The target is a glutaredoxin from Pseudomonadota, a member of a family of small thiol redox proteins.

Target sequence: MIKLFFKALRLILMPFMLLWAKLAMPRGIVRPPRIQDKIDAECRQLALYHFKTCPFCIKVRHEMARLSLPITLLDAQHDPKHRADLLEGGGKIQTPCLQITDQAGGVQWLYESKVIISYLQALSSPPTPEINT

The binder is a helical minibinder of 64 residues, which starts as: DPDLQMVLAMLLVMTEMSIDKVERALERDPNNPVLQRILRILQRIERIIQEMRRIVAEWDHHHQ

Backbone model:
């Protein structure tokens, strides 16, 4: 009985969460085009494995929108190829997961929405150019 | 208990997005006492939901 109650509550709450997420989606910060081009280039090395209905994936996508980070979204819920790639590379089918490909071809897999958000916030901070040294 | 864990996660994310909106509003009006009170209430709700999620996760782990 209690399990049926929470199952029903989840189903009722899901459309409200999805609607709220859509309405609360920010337009994103605006950067000078030269700076935004640099950010876009860095984001091309990133891909987010996600489920569209996962709350923590929504939180990550919200932060990506806020920071104006055009990161590729890979649906791991309905695409068996992406799900297989996530399992093989990351080690588990768990979302959100940020795939980071460095210039040497090494691949890093970041799990946990808080870790991913911290990484994205650091990426979007003004780089510290070699101003002093 | 997977459905309860999901409901709590959904409520947490909705609360966090609401906090973000209030924080953005406070950047435009930093001394608004109504927004400051709303933010404190939302932050308390967030902490309660986070604690509930910890308790439920420990319970599910113990009873698996």
């Amino acid at each position: 009985m209690i399990k049926l109650f929470f199952k029903a509550l989840r189903l009722i709450l899901m459309p409200f969460m999805l609607l709220w997420a859509k309405l609360a989606m920010p337009r994103g910060i605006v950067r000078p085009p030269r700076i935004q081009d640099k950010i876009d280039a860095e984001c091309r090395q990133l891909a987010l494995y996600h489920f569209k209905t996962c709350p923590f994936c929504i939180k990550v996508r919200h932060e990506m929108a806020r920071l104006s980070l055009p990161i590729t979204l890979l649906d791991a819920q309905h695409d068996p190829k992406h799900r297989a790639d996530l399992l093989e590379g990351g080690g588990k089918i768990q979302t959100p997961c940020l795939q980071i490909t460095d210039q040497a071809g090494g691949v890093q897999w970041l799990y946990e929405s808080k870790v991913i958000i911290s990484y994205l916030q650091a990426l979007s901070s003004p780089p510290t150019p070699e101003i002093n040294t | 208990d997977p459905d309860l864990q999901m409901v709590l996660a959904m409520l947490l994310v909705m609360t966090e997005m609401s906090i973000d909106k209030v924080e953005r509003a406070l950047e435009r009006d930093p001394n608004n006492p109504v927004l400051q009170r709303i933010l404190r209430i939302l932050q308390r709700i967030e902490r309660i939901i986070q604690e509930m999620r910890r308790i439920v996760a420990e319970w599910d782990h113990h009873h698996q």

The site is mostly helical. One stretch of the target offers F6, L9, L13, M14, M17, W20, A21 and A24 alongside the basic K7 and R10, and another contributes P55, F56, K59 and H62. The binder lays its first helix across both. All effects on binding described here, like the structures behind them, are computed rather than measured. Each step is compared with the parent, the best design up to that point.

Is the M17→S variant a stronger binder? No, it is predicted to bind about as well, and the parent stays. Binder M17, on the first helix, rests against target A21 and H62. Serine gives up both and meets target W20, which also gains binder V13 and loses binder K21. The new contacts may offset the old.

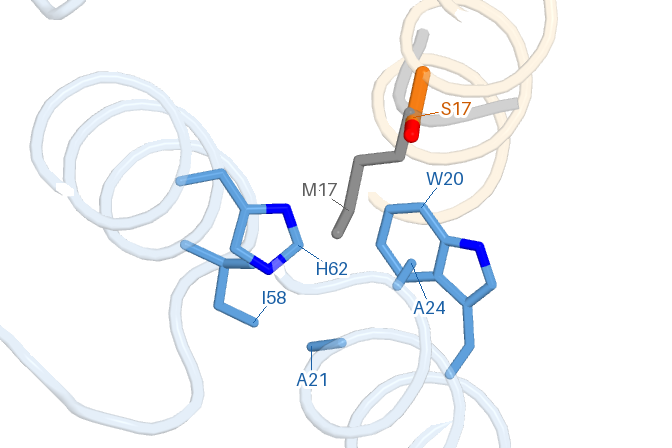
M17→S near target W20, A21 and H62, with the old side chain gray, the new one orange and target residues blue. Only one of the repeated predictions is pictured each time, with dashes for its possible hydrogen bonds; a bond that most other predictions lack is treated as absent in the text.

Is it true, as a colleague thinks, that V13→F binds more poorly than the parent? Yes, the prediction agrees, and valine stays. Binder V13 sits mid-helix against target P55 and F56. The variant yields no reliable model of the complex, so its contacts are unknown, though a ring may be too large for this space.

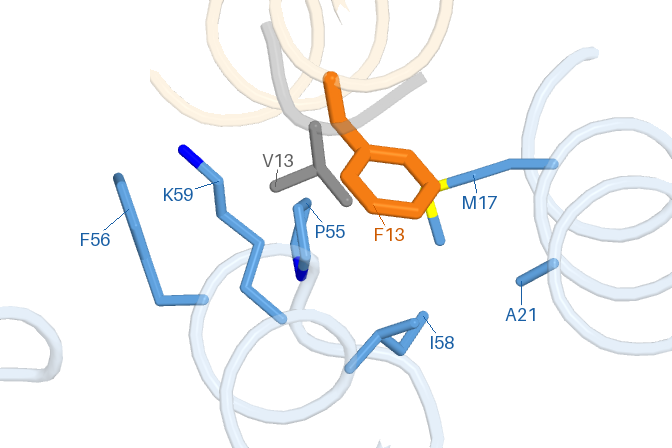
V13→F beside target M17, P55, F56 and K59.

How should M17→K be ranked against the parent? Below it in predicted binding, so it is dropped. Like serine, lysine trades target A21 and H62 for W20. Binder M6 and M10 gain target M14 and R10 respectively, while binder L11 and K21 lose target L13 and W20. Since serine makes the same trade without penalty, the likelier cost is a positive charge in largely nonpolar surroundings.

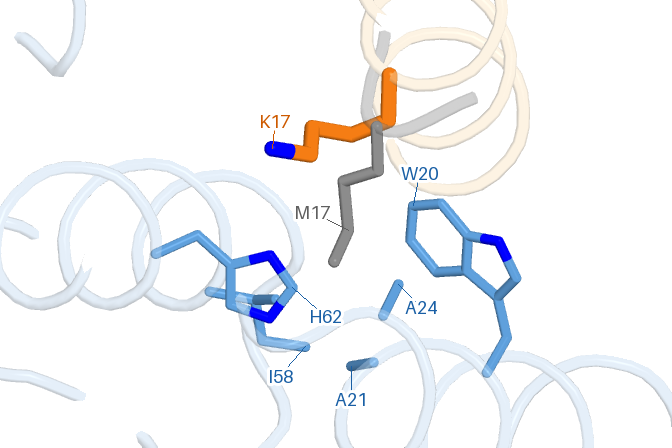
M17→K with target W20, A21, I58 and H62.

What happens to binding with K21→A? It is expected to be roughly unchanged, and the parent is kept. Binder K21, farther along the first helix, lies against target W20 and A24, whereas alanine makes no lasting contact. The lysine's contacts therefore seem to be worth little.

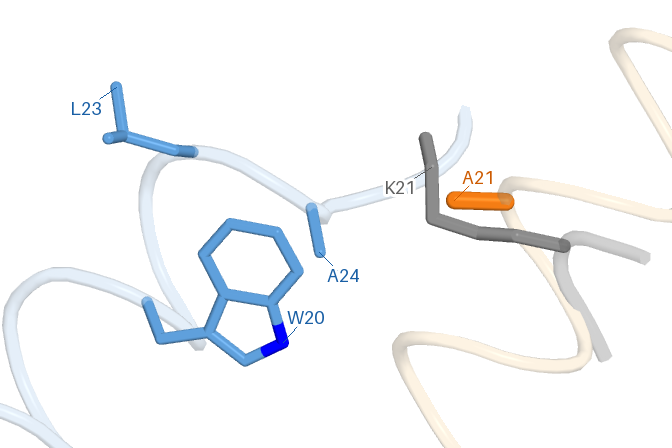
K21→A near target W20, L23 and A24.

Does M10→I make a stronger binder? No, modelled binding is about the same, and methionine remains. Binder M10 lies at the heart of the interface, among target L13, M14, M17 and P55. Isoleucine keeps all but P55, and binder M14 picks up target F16. Another aliphatic side chain of similar size appears to serve here.

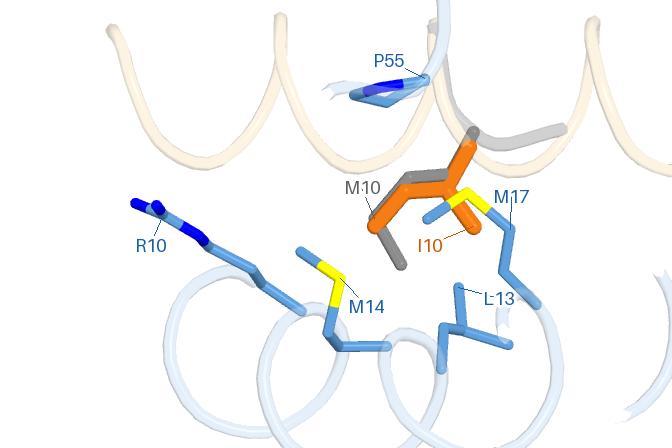
M10→I among target L13, M14, M17 and P55.

A colleague suspects that S18→F binds more poorly than the parent; is that so? No, predicted binding is comparable, and the parent stands. Binder S18, on the first helix, only grazes target W20, while phenylalanine settles against it. Pairing aromatic rings can be favorable, but this added contact brings no evident benefit.

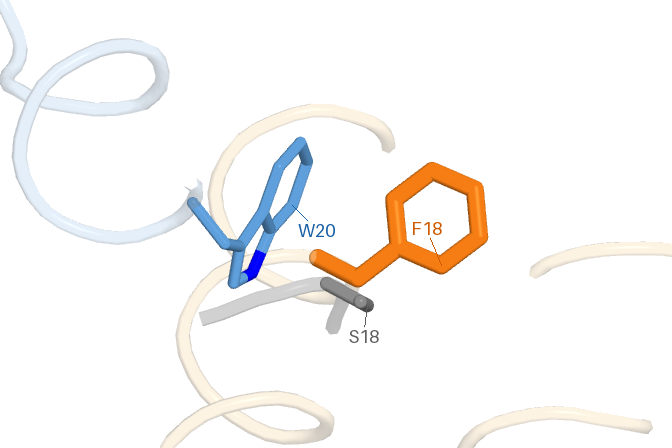
S18→F next to target W20.

Where does V7→G/R53→A rank against the parent? Below it in computed binding, so neither substitution is kept. Binder V7 lies against target L9 and R10, and binder R53 reaches from the second helix to target F56. The variant cannot be placed on the target with confidence. Both substitutions remove packing surface, and glycine can destabilize a helix, but their effects cannot be separated.

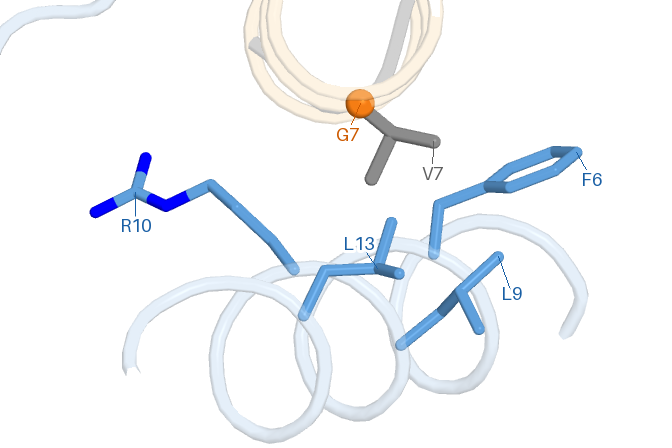
V7→G near target F6, L9, R10 and L13.

What happens if we go with K21→R? Very little, by prediction, and lysine stays. Arginine keeps the charge but merely brushes target L23 and A24, where lysine leans on W20 and A24. Binder R28 also comes near the like-charged target R27. As with alanine, loosening the contacts at position 21 seems to cost little.

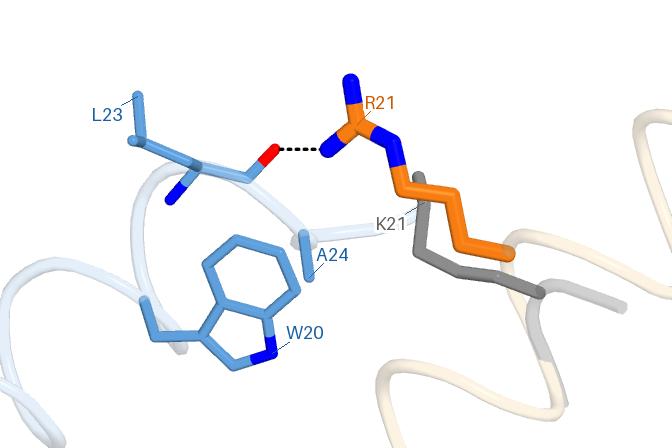
K21→R beside target W20, L23 and A24.

Is the M17→L variant a stronger binder? Yes, it is predicted to be stronger, and it becomes the parent. Unlike serine and lysine, leucine preserves the contacts with target A21 and H62. Binder D20 gains a salt bridge to target K59, while binder K21 leaves target W20. Leucine is hydrophobic like methionine but less flexible, so it may fill the same space with less freedom to lose, and the salt bridge may help too.

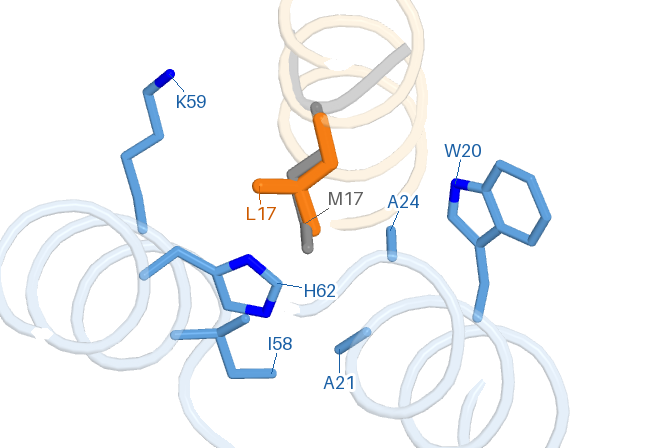
M17→L with target W20, A21, K59 and H62.

Would a colleague be justified in calling D1→E/S18→N a poorer binder than this parent? No, the two are comparable in the model, and neither substitution is carried forward. At the binder's N-terminus, either acid only skims target K3 and F6. Binder S18 hydrogen-bonds to target W20 in this parent, and asparagine keeps that bond while adding some packing. Binder K21 loses target A24. Both substitutions conserve the local chemistry, which may explain the tie.

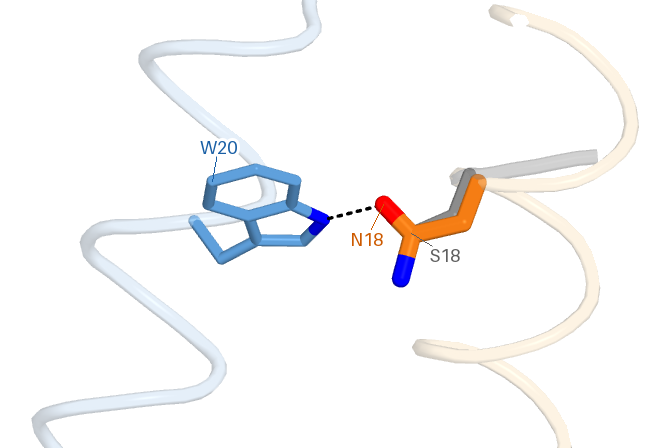
S18→N next to target W20.

How should V7→L/M14→W be ranked against the parent? Far below it in predicted binding, and the pair is discarded. Leucine keeps valine's contacts with target L9 and R10. Binder M14, mid-helix, touches target L13, M17 and W20 and has a backbone hydrogen bond to W20; tryptophan gains target F16 but loses L13 and that bond. Binder L11 also leaves target L13. The salt bridge to target K59 passes from binder D20 to E16, and D20 hydrogen-bonds to target H62. Added bulk plausibly shifts the helix, though neither substitution can be blamed alone.

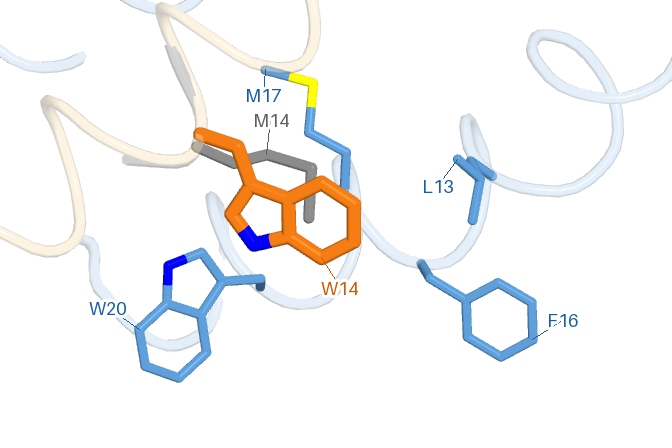
M14→W among target L13, F16, M17 and W20.

What does D3→S/V7→W do to binding? It is predicted to become much weaker, so the parent stays. Binder D3, early in the first helix, lies against target F6 and K7 and forms a salt bridge with R10; serine offers only a hydrogen bond to R10. Tryptophan extends beyond target L9 and R10 to L13 and M17, while binder M6 loses target R10 and binder M10 and L11 lose target L13. Binder V13 and K21 gain target I58 and W20 respectively. The lost charge pair, the ring displacing its neighbors, or both could be responsible.

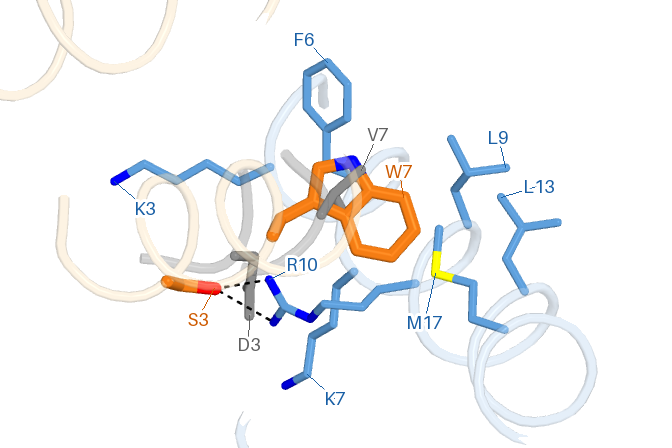
D3→S/V7→W with target F6, K7, L9, R10, L13 and M17.

Is R53→Y a stronger binder? No, it is computed to be weaker, and arginine is retained. In this parent, binder R53 hardly reaches target F56, whereas tyrosine rests against it, and binder K21 regains target W20. These contacts do not explain the decline.

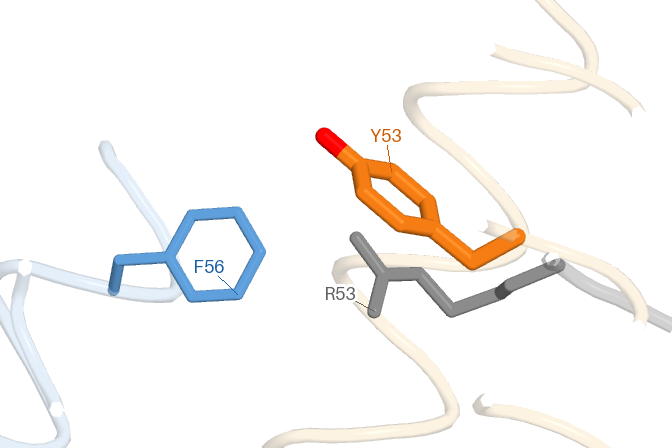
R53→Y beside target F56.

Is it true, as a colleague suggests, that A9→F/R24→L binds more poorly than the parent? Yes, far more poorly by prediction, and both are dropped. Binder A9, on the first helix, sits against target P55 and F56. Phenylalanine touches the same pair, but binder M10 loses target P55, binder V13 loses target F56, and binder E16 exchanges packing against target K59 for a salt bridge. Binder R24 only grazes target R66, and leucine there has no stable partner. The ring may wedge the surfaces apart, although this step does not isolate it.

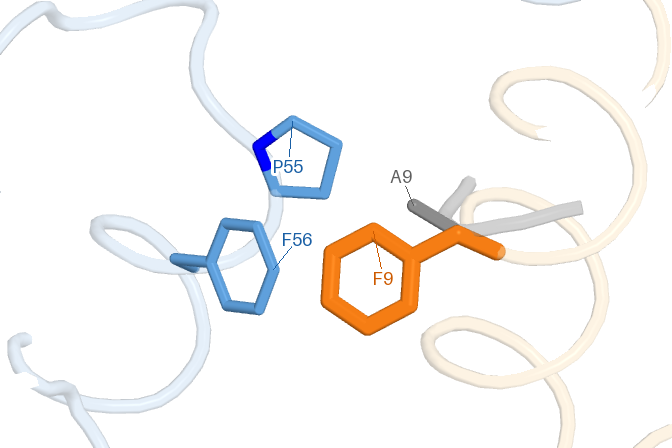
A9→F against target P55 and F56.

Where should M10→F be placed relative to the parent? Far below it in expected binding, so methionine stays. Phenylalanine retains target L13, M14, M17 and P55 and adds R10. Binder R53 gains target F56, and binder R24 approaches the like-charged target R66. Given that isoleucine is tolerated, the likely trouble is fitting a broad, rigid ring into this central space, however many neighbors it touches.

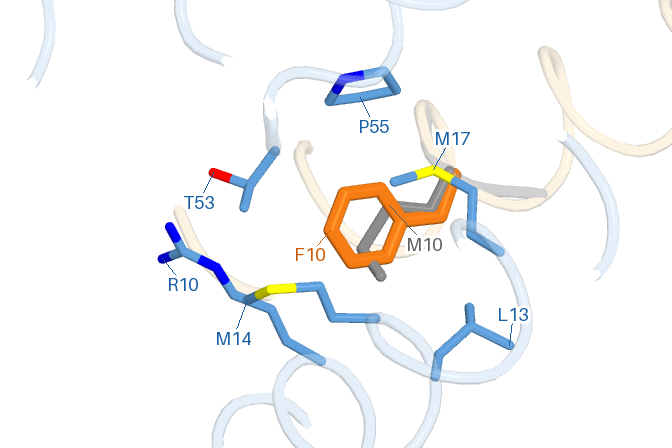
M10→F among target R10, L13, M14, M17 and P55.

What happens to binding with I41→T? Essentially nothing in the prediction, and the parent is unchanged. Binder position 41 is on the second helix, and neither side chain makes a persistent contact with the target, which probably accounts for the indifference.

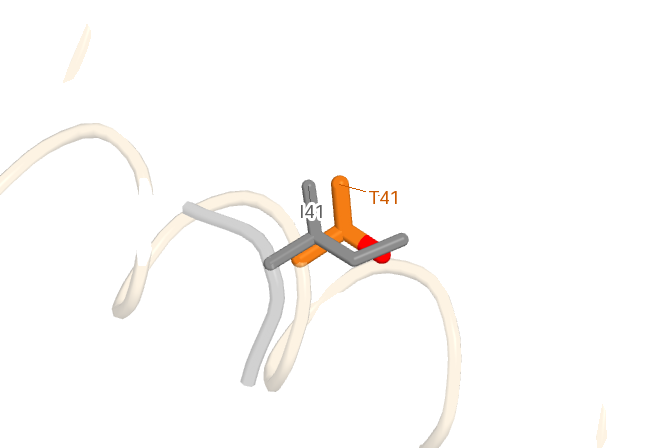
I41→T, with no target residue close enough to be drawn.

Is the L4→Y/K21→V variant a stronger binder? Yes, its modelled binding is stronger, and it becomes the parent, with L17 retained. Near the start of the first helix, tyrosine lies against target F6 as leucine does, now pairing two aromatic rings. Valine touches target W20 as well as A24, where the lysine reaches only A24. Binder M14 shifts from target W20 to F16, binder R24 hydrogen-bonds to the backbone of target A24, and binder R53 settles against target F56. Both substitutions plausibly suit their nonpolar neighbors, but neither is tested alone, so the credit belongs to the pair.

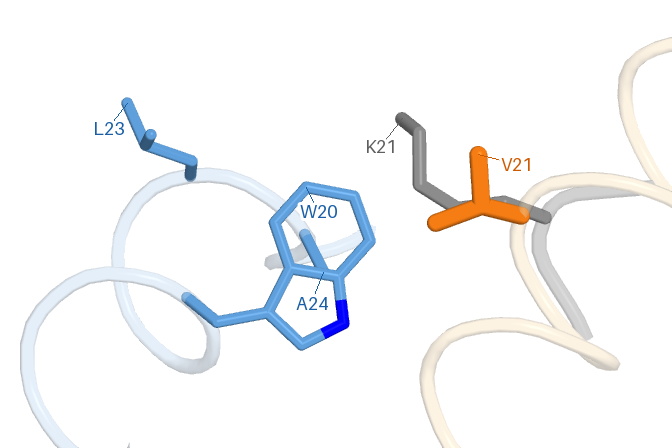
K21→V near target W20, L23 and A24.

A colleague expects V13→L to bind more poorly than this parent; does that hold? Yes, predicted binding is weaker, and valine stays. Binder V13 touches target P55, F56 and K59. Leucine keeps P55 and K59 and reaches target M17 and I58, but loses F56. Together with the phenylalanine result, this suggests a space suited to a compact side chain.

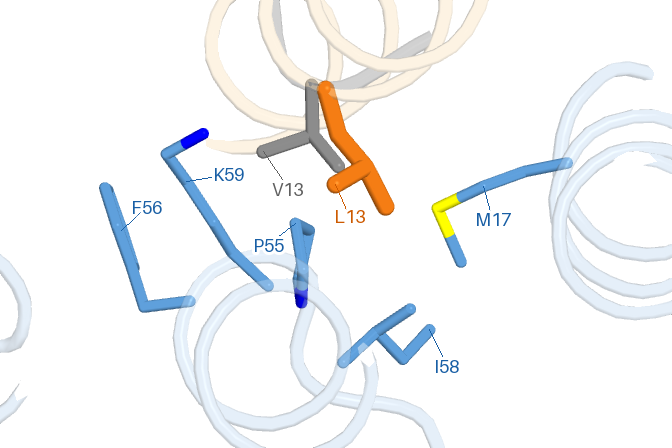
V13→L with target M17, P55, F56, I58 and K59.

How should Q50→E be ranked against the parent? Level with it in predicted binding, so it is not adopted. Binder Q50, on the second helix, has no regular contact with the target, and glutamate only just reaches target K114. So glancing a meeting of opposite charges probably adds little.

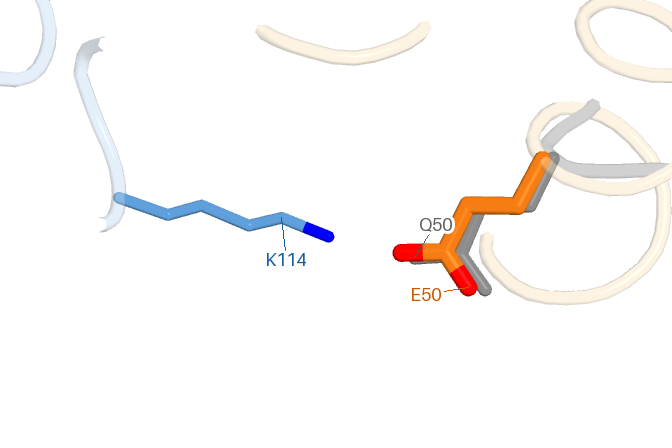
Q50→E near target K114.

The best design overall carries L4→Y/M17→L/K21→V. It is predicted to bind far better than the starting design, and its interface is modelled with confidence.

Its sequence is: DPDYQMVLAMLLVMTELSIDVVERALERDPNNPVLQRILRILQRIERIIQEMRRIVAEWDHHHQ

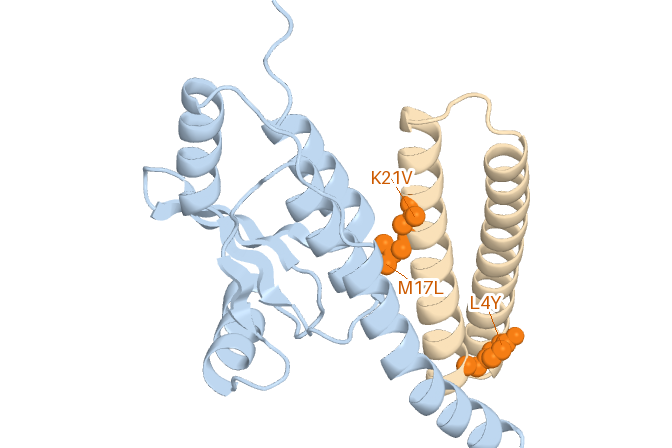
The whole final complex, with the target pale blue, the binder pale orange and the side chains that differ from the start as orange spheres.

For this target, the predictions favor a helix whose nonpolar face is made of small and medium side chains. Binder V7, M10, L11 and M14 follow the target's hydrophobic stretch from L9 to M17, while binder A9 and V13 fit against the patch around target P55 and F56. Position 10 accepts methionine or isoleucine, position 13 prefers valine to the larger residues tried, and position 17 does best with leucine against target A21 and H62. Toward the ends of the interface, binder Y4 and V21 are favored as a pair. Polar contacts border this core, with binder D3 pairing with target R10 and binder S18 and R24 hydrogen-bonding to target W20 and A24. Binder positions 1, 18, 41 and 50 tolerate the substitutions tried.

The predictions disfavor lysine at binder position 17, phenylalanine at 10 or 13, and tyrosine at 53. Variants with large rings at 7, 9 or 14 fare far worse, and trimming 7 and 53 together also hurts, though all of that evidence comes from paired substitutions. A close fit in the core appears to matter more than reaching additional target residues.